# An antibody Fv against Replication factor A protein 3

The starting design was an antibody Fv modelled against the strands and adjoining loops of Replication factor A protein 3 from Sordariomycetes. All structures and binding effects described here came from a prediction model, so they are plausible estimates, not measurements.

Target sequence: MEPISTPRVSGRYIESYINKNVMIVGKVIQVRGTEALIDADGQISINLTAQEHLTPGNACQIIGKVNTDLSIKVLTSKDLGDNVDYNVVQSVVDATQQYREMFVFDN

Starting design: VH: EVQLVQSGAEVKKPGSSVKVSCKASGYTFTDYVISWVRQAPGQGLEWMGEIDPKDGDAYYAQKFQGRVTITADESTSTAYMELSSLRSEDTAVYYCARRVVQGIFILDYWGQGTLVTVSS VL: NFMLTQPHSVSESPGKTVTISCTRSSGSIDSHFNQWYQQRPGSAPTTVIYRAKERASGVPDRFSGSIDSSSNSASLTISGLKTEDEADYYCQSIDSGTFELVFGGGTKLTVL

Binder residues are marked HC (heavy chain) or LC (light chain) and numbered sequentially along each chain, not by an antibody scheme.

HC Glu50 and HC Arg99 formed salt bridges with target Arg32 and Glu35, respectively, although each also lay near the like-charged member of that pair. HC Tyr59 rested against target Arg32, while HC Phe105, LC Phe33 and LC Phe99 gathered around target Leu37. The light chain also hydrogen-bonded to target Gln30 and Gln43 and reached the loop bearing target Leu70.

## LC F99Y

LC Phe99, in CDR-L3, lay across target Gln30, Arg32, Glu35, Ala36 and Leu37. Replacing it with tyrosine was predicted to be severely damaging, and the variant could not be placed reliably on the target. Tyrosine adds only a hydroxyl, which suggests that the site lacked either room or a hydrogen-bond partner for it.

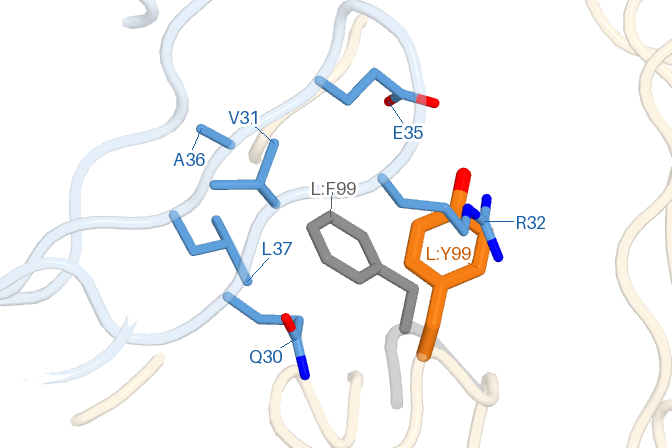
LC F99Y overlaid on the earlier pose near target Gln30, Arg32, Glu35 and Leu37, with the old side chain gray, the new one orange and target residues blue. In every panel, a dashed line is a polar contact in that particular model; the text counts only contacts that most of the models share.

## HC Q102S and LC H32F

HC Gln102, in CDR-H3, touched target Asn47 and made a backbone hydrogen bond to target Ser71; LC His32, in CDR-L1, leaned on target Leu70. With serine and phenylalanine in their places, predicted binding was greatly reduced. No dependable pose emerged, and the loss could not be assigned to either substitution.

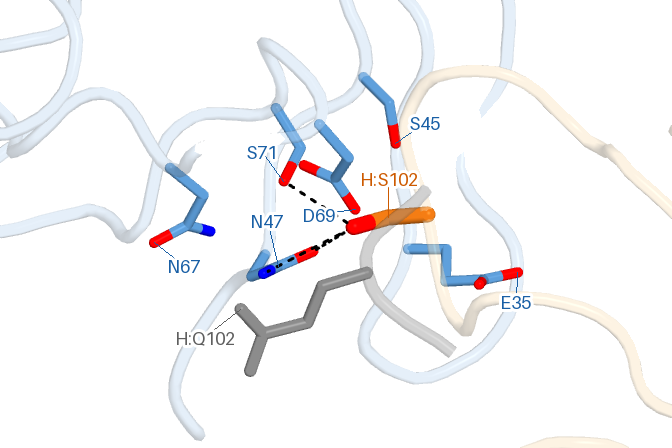
HC Q102S with target Glu35, Ser45, Asn47 and Ser71.

## LC S96M

Methionine replaced LC Ser96, a CDR-L3 residue that touched target Ile29 and hydrogen-bonded to target Gln43. Predicted binding fell sharply, and the binding mode became uncertain. The longer side chain, lacking a hydroxyl, probably suited this small polar site poorly.

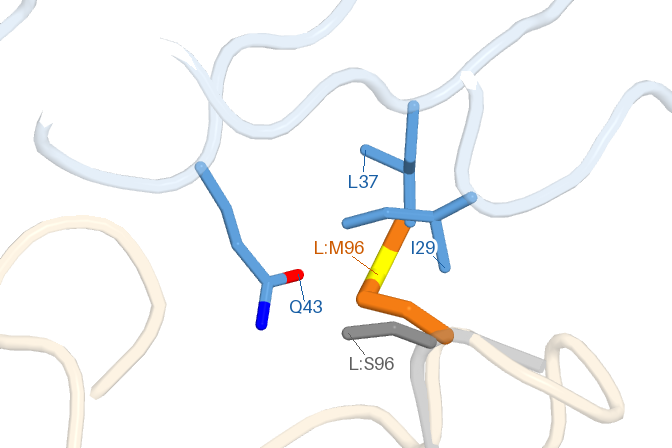
LC S96M overlaid on the earlier pose beside target Ile29, Leu37 and Gln43.

## LC D30S and LC S96V

Both original residues engaged target Gln43: LC Asp30, in CDR-L1, lay against it and bonded to its backbone, while LC Ser96 supplied its own hydrogen bond. The paired substitutions were predicted to be damaging and left no trustworthy pose. Disturbed bonding around target Gln43 is a plausible cause, though their separate effects were unresolved.

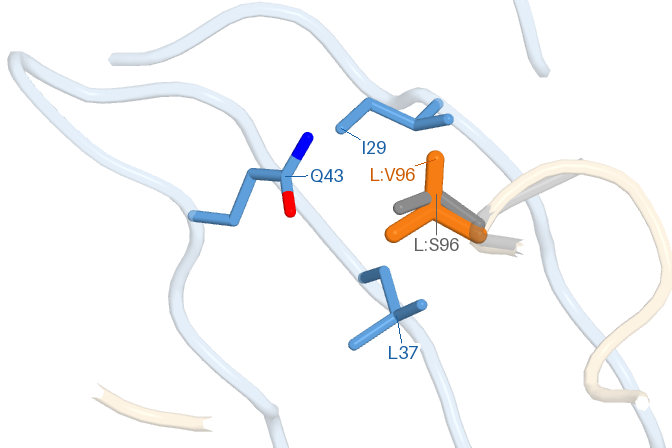
LC S96V with target Ile29, Leu37 and Gln43.

## HC R99K and HC G103H

Within CDR-H3, lysine replaced HC Arg99, the partner of target Glu35, and histidine replaced HC Gly103, which grazed target Ser45, Asp69 and Ser71. Predicted binding was strongly reduced, with no settled placement. Lysine keeps the charge but changes salt-bridge geometry, while histidine adds bulk and restricts the backbone; either could have been responsible.

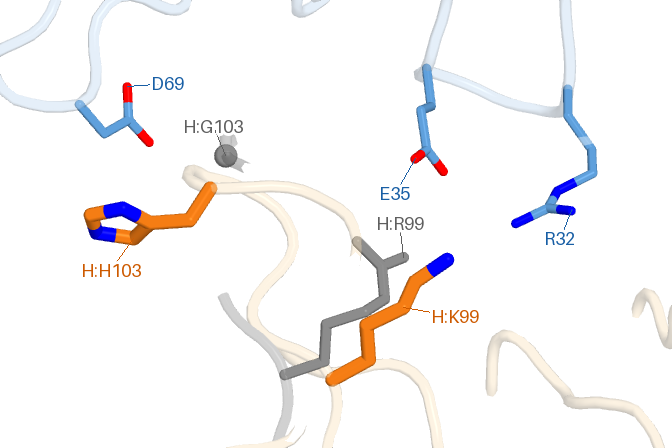
HC R99K and HC G103H near target Arg32, Glu35 and Asp69.

## LC S96Y

This variant put tyrosine in place of LC Ser96, beside target Ile29 and Gln43. The substitution was predicted to be highly damaging, and the complex was poorly defined. Tyrosine retains a hydroxyl, but its ring presumably carried that group too far out to stand in for serine's.

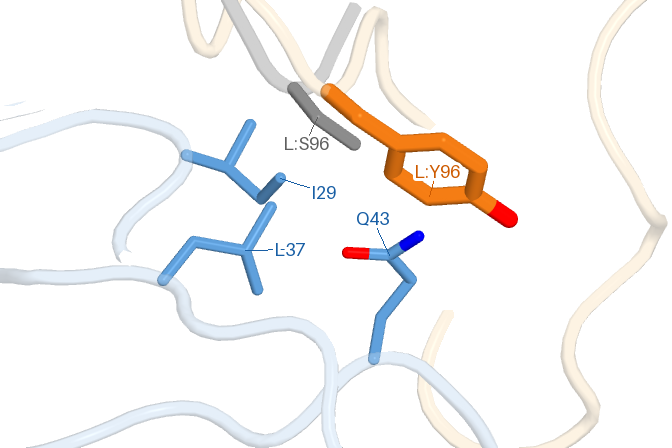
LC S96Y beside target Ile29, Leu37 and Gln43.

## HC D55R and LC H32N

HC Asp55, in CDR-H2, had no persistent target contact and became arginine; LC His32, against target Leu70, became asparagine. Predicted binding was improved, and this variant replaced the starting design as the current lead.

HC Arg55 now rested on target Thr34, and LC Asn32 hydrogen-bonded to the backbone of target Gln43. Elsewhere, HC Ile104 gained contact with target Asp69, and LC Phe99 with target Val31. Arginine's reach and the fit of a compact amide to an exposed backbone may both have helped, but neither was tested alone.

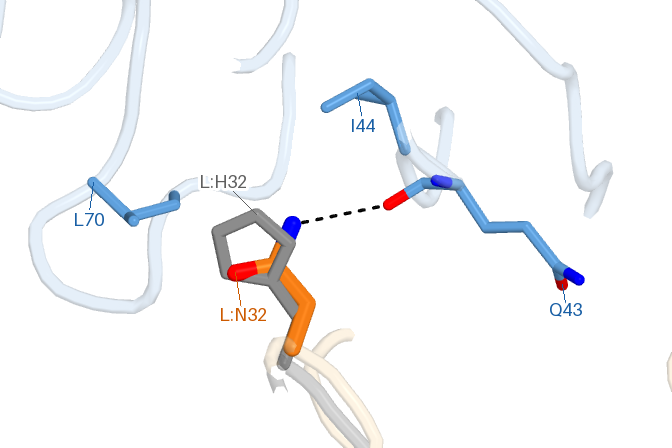
LC H32N with target Gln43, Ile44 and Leu70.

## LC S96F and LC G97E

In the current lead, LC Ser96 hydrogen-bonded to target Gln43, and LC Gly97 made a backbone hydrogen bond to target Gln30. Introducing phenylalanine and glutamate reduced predicted binding. LC Glu97 kept the backbone bond and LC Phe96 contacted target Ile29, Leu37 and Gln43, but the bonds from LC Ser96 and LC Asn32 to target Gln43 disappeared. The added packing apparently did not repay the lost polar contacts.

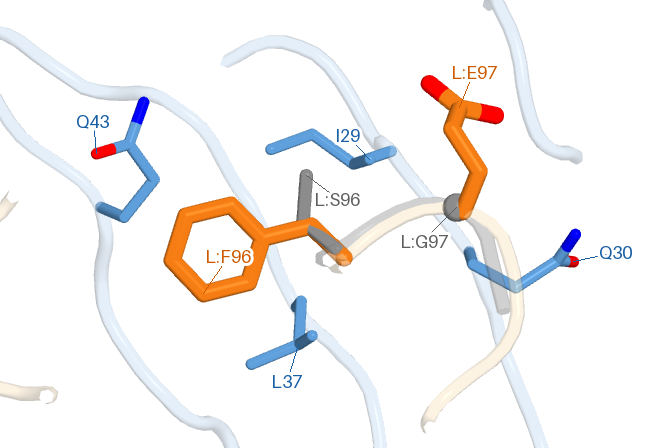
LC S96F and LC G97E with target Ile29, Gln30, Leu37 and Gln43.

## HC V101N

HC Val101, in CDR-H3, only brushed target Glu35. With asparagine there, predicted binding was essentially unchanged, and the current lead was retained. The new residue skimmed target Glu35 and Asn47, probably too lightly to matter.

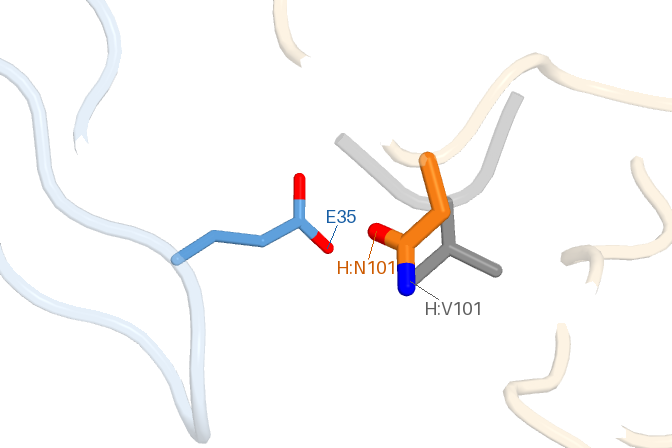
HC V101N beside target Glu35.

## HC V100K

The neighbouring HC Val100 made no lasting contact with the target. Its replacement by lysine was predicted to be advantageous and was carried forward. HC Lys100 made no lasting contact either, so direct interactions do not explain the gain. Longer-range attraction to acidic target residues is one possibility.

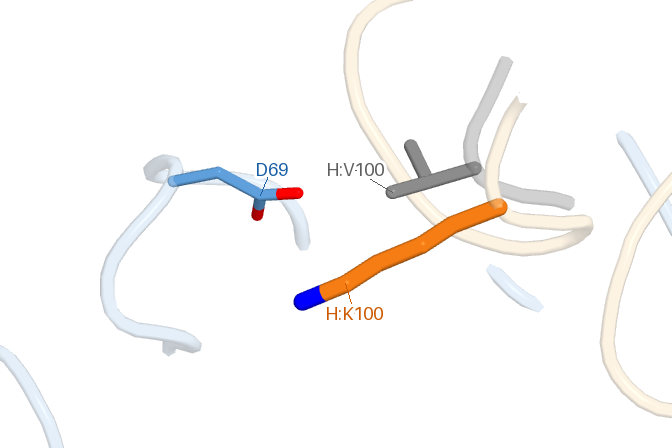
HC V100K with target Asp69.

## HC Q102G

Glycine replaced HC Gln102, which still lay against target Asn47. Predicted binding improved, and the variant became the current lead.

HC Gly102 formed backbone hydrogen bonds to target Glu35 and Ser45. HC Val101 also settled against target Glu35 and gained a backbone hydrogen bond to target Asn47. Glycine's small size and conformational freedom probably let the main chain of CDR-H3 approach the target strands more closely.

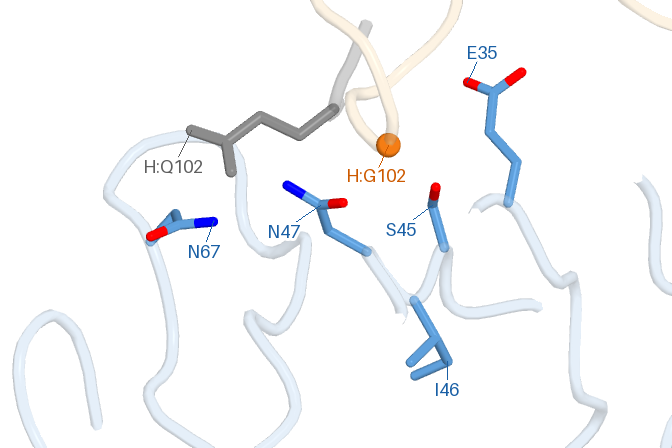
HC Q102G with target Glu35, Ser45, Ile46 and Asn47.

## HC V101N beside HC Gly102

Asparagine was tried again at HC Val101, which now contacted target Glu35 and Asn47. The substitution was predicted to be tolerated, without clear benefit, and valine stayed. HC Asn101 preserved both interactions and added a hydrogen bond to target Thr34. That bond may merely have offset the cost of taking the amide out of water.

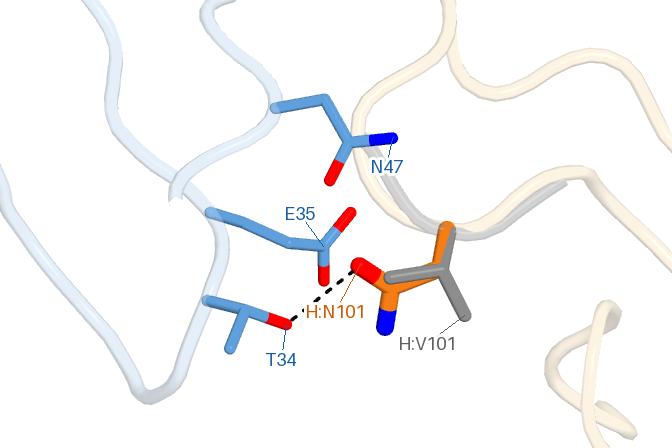
HC V101N with target Thr34, Glu35 and Asn47.

## HC E50L and LC R51V

HC Glu50, in CDR-H2, paired with target Arg32, while LC Arg51, in CDR-L2, lay along target Leu70. Exchanging them for leucine and valine greatly reduced predicted binding and left the pose unresolved. Loss of the salt bridge is a likely contributor, but shortening the light-chain residue could also have mattered.

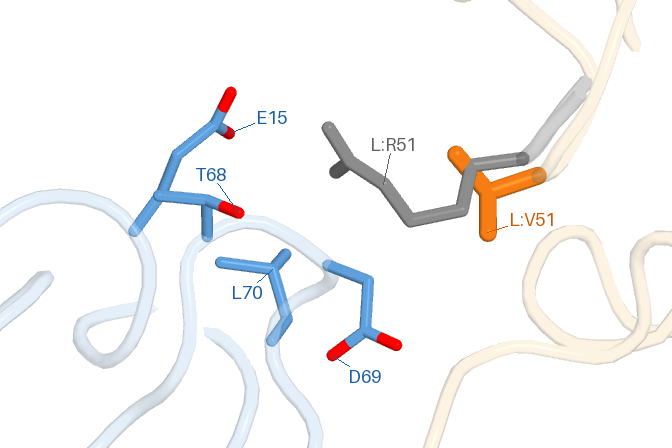
LC R51V overlaid on the earlier pose near target Glu15, Thr68, Asp69 and Leu70.

## LC G97E

Here glutamate alone replaced LC Gly97, the backbone partner of target Gln30. Predicted binding was about the same, and the substitution was not kept. The hydrogen bond persisted, as befits a main-chain interaction. This points to LC S96F as the likelier liability in the earlier pair, although the lead had changed in between.

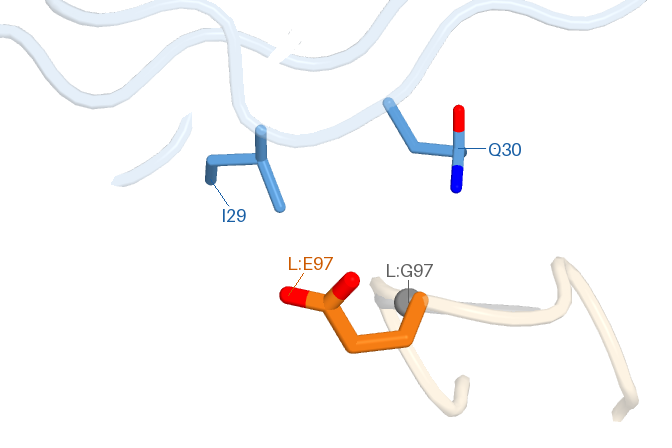
LC G97E beside target Ile29 and Gln30.

## LC G97T

Threonine placed a branched side chain at the same position, where LC Gly97 bonded to target Gln30. It was predicted to be tolerated, and the current lead stood. The bond survived, and the adjacent LC Thr98 gained a backbone hydrogen bond to target Arg32 without evident benefit. Side-chain identity seemed to matter little here.

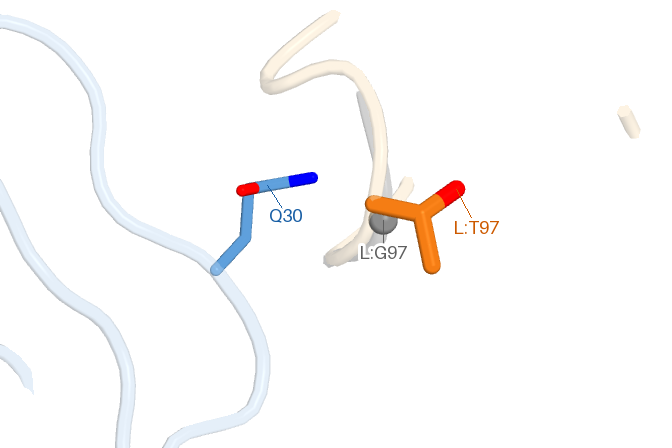
LC G97T beside target Gln30.

## HC R99N

Neutral asparagine replaced HC Arg99, which bridged to target Glu35 but also lay near the positive target Arg32. Predicted binding was reduced, so arginine was retained. HC Asn99 had no stable target contact, and HC Val101 lost its backbone bond to target Asn47. The salt bridge seemingly outweighed the nearby repulsion and may have helped position the loop.

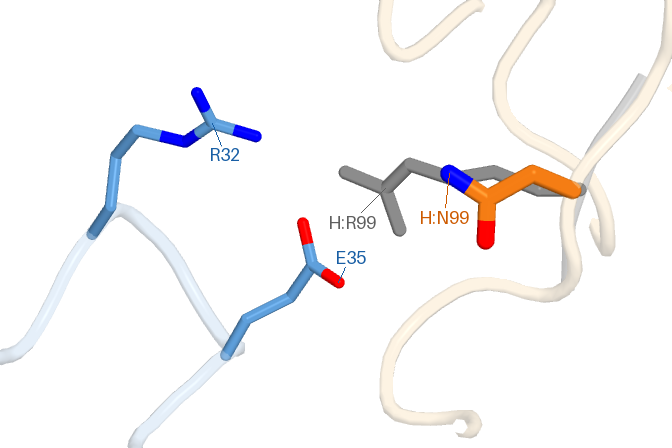
HC R99N with target Arg32 and Glu35.

## The design with HC D55R, V100K, Q102G and LC H32N

The best design overall was the variant produced by HC Q102G, which also carried HC D55R, HC V100K and LC H32N. Its predicted binding was greatly improved over the start, and its interface was modelled with confidence.

Final design: VH: EVQLVQSGAEVKKPGSSVKVSCKASGYTFTDYVISWVRQAPGQGLEWMGEIDPKRGDAYYAQKFQGRVTITADESTSTAYMELSSLRSEDTAVYYCARRKVGGIFILDYWGQGTLVTVSS VL: NFMLTQPHSVSESPGKTVTISCTRSSGSIDSNFNQWYQQRPGSAPTTVIYRAKERASGVPDRFSGSIDSSSNSASLTISGLKTEDEADYYCQSIDSGTFELVFGGGTKLTVL

In this complex, HC Arg55 lay against target Gly33, and HC Gly103 made a backbone hydrogen bond to target Ser45.

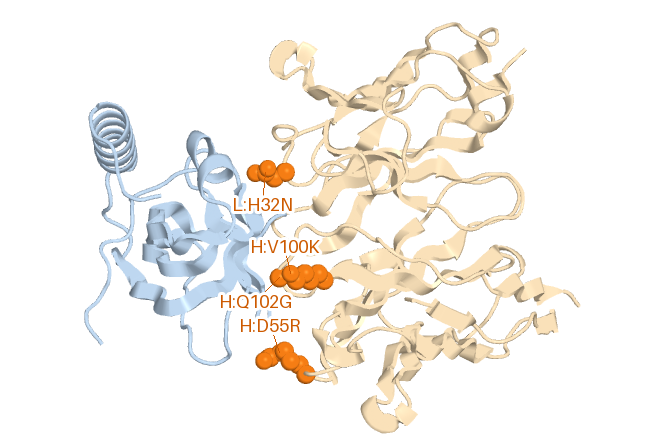
The whole final complex, with the target pale blue, the binder pale orange and side chains that differ from the start as orange spheres.

## What this target wants from a binder

The predictions favor complementary charges beside an aromatic patch. HC Glu50 and HC Arg99 answered target Arg32 and Glu35, with HC Tyr59 alongside, while HC Phe105, LC Phe33 and LC Phe99 covered target Leu37.

They also favor glycine at HC 102, next to HC Gly103, so that CDR-H3 can make backbone bonds to target Glu35, Ser45 and Asn47. Around target Gln43, the preferred set was compact and polar: LC Asp30, Asn32 and Ser96. That serine was not among the final model's main contacts, yet every variant replacing it fared worse. Lysine at HC 100 was favored for uncertain reasons, and arginine at HC 55 was supported only together with LC Asn32.

The predictions argue against tyrosine at LC 99, larger hydrophobic or aromatic residues at LC 96, and a short neutral residue at HC 99. Hydrophobic replacement of HC Glu50 and LC Arg51 was disfavored as a pair. HC 101 and LC 97 accepted the alternatives tried, but the extra hydrogen bonds in those variants brought no clear gain in predicted binding.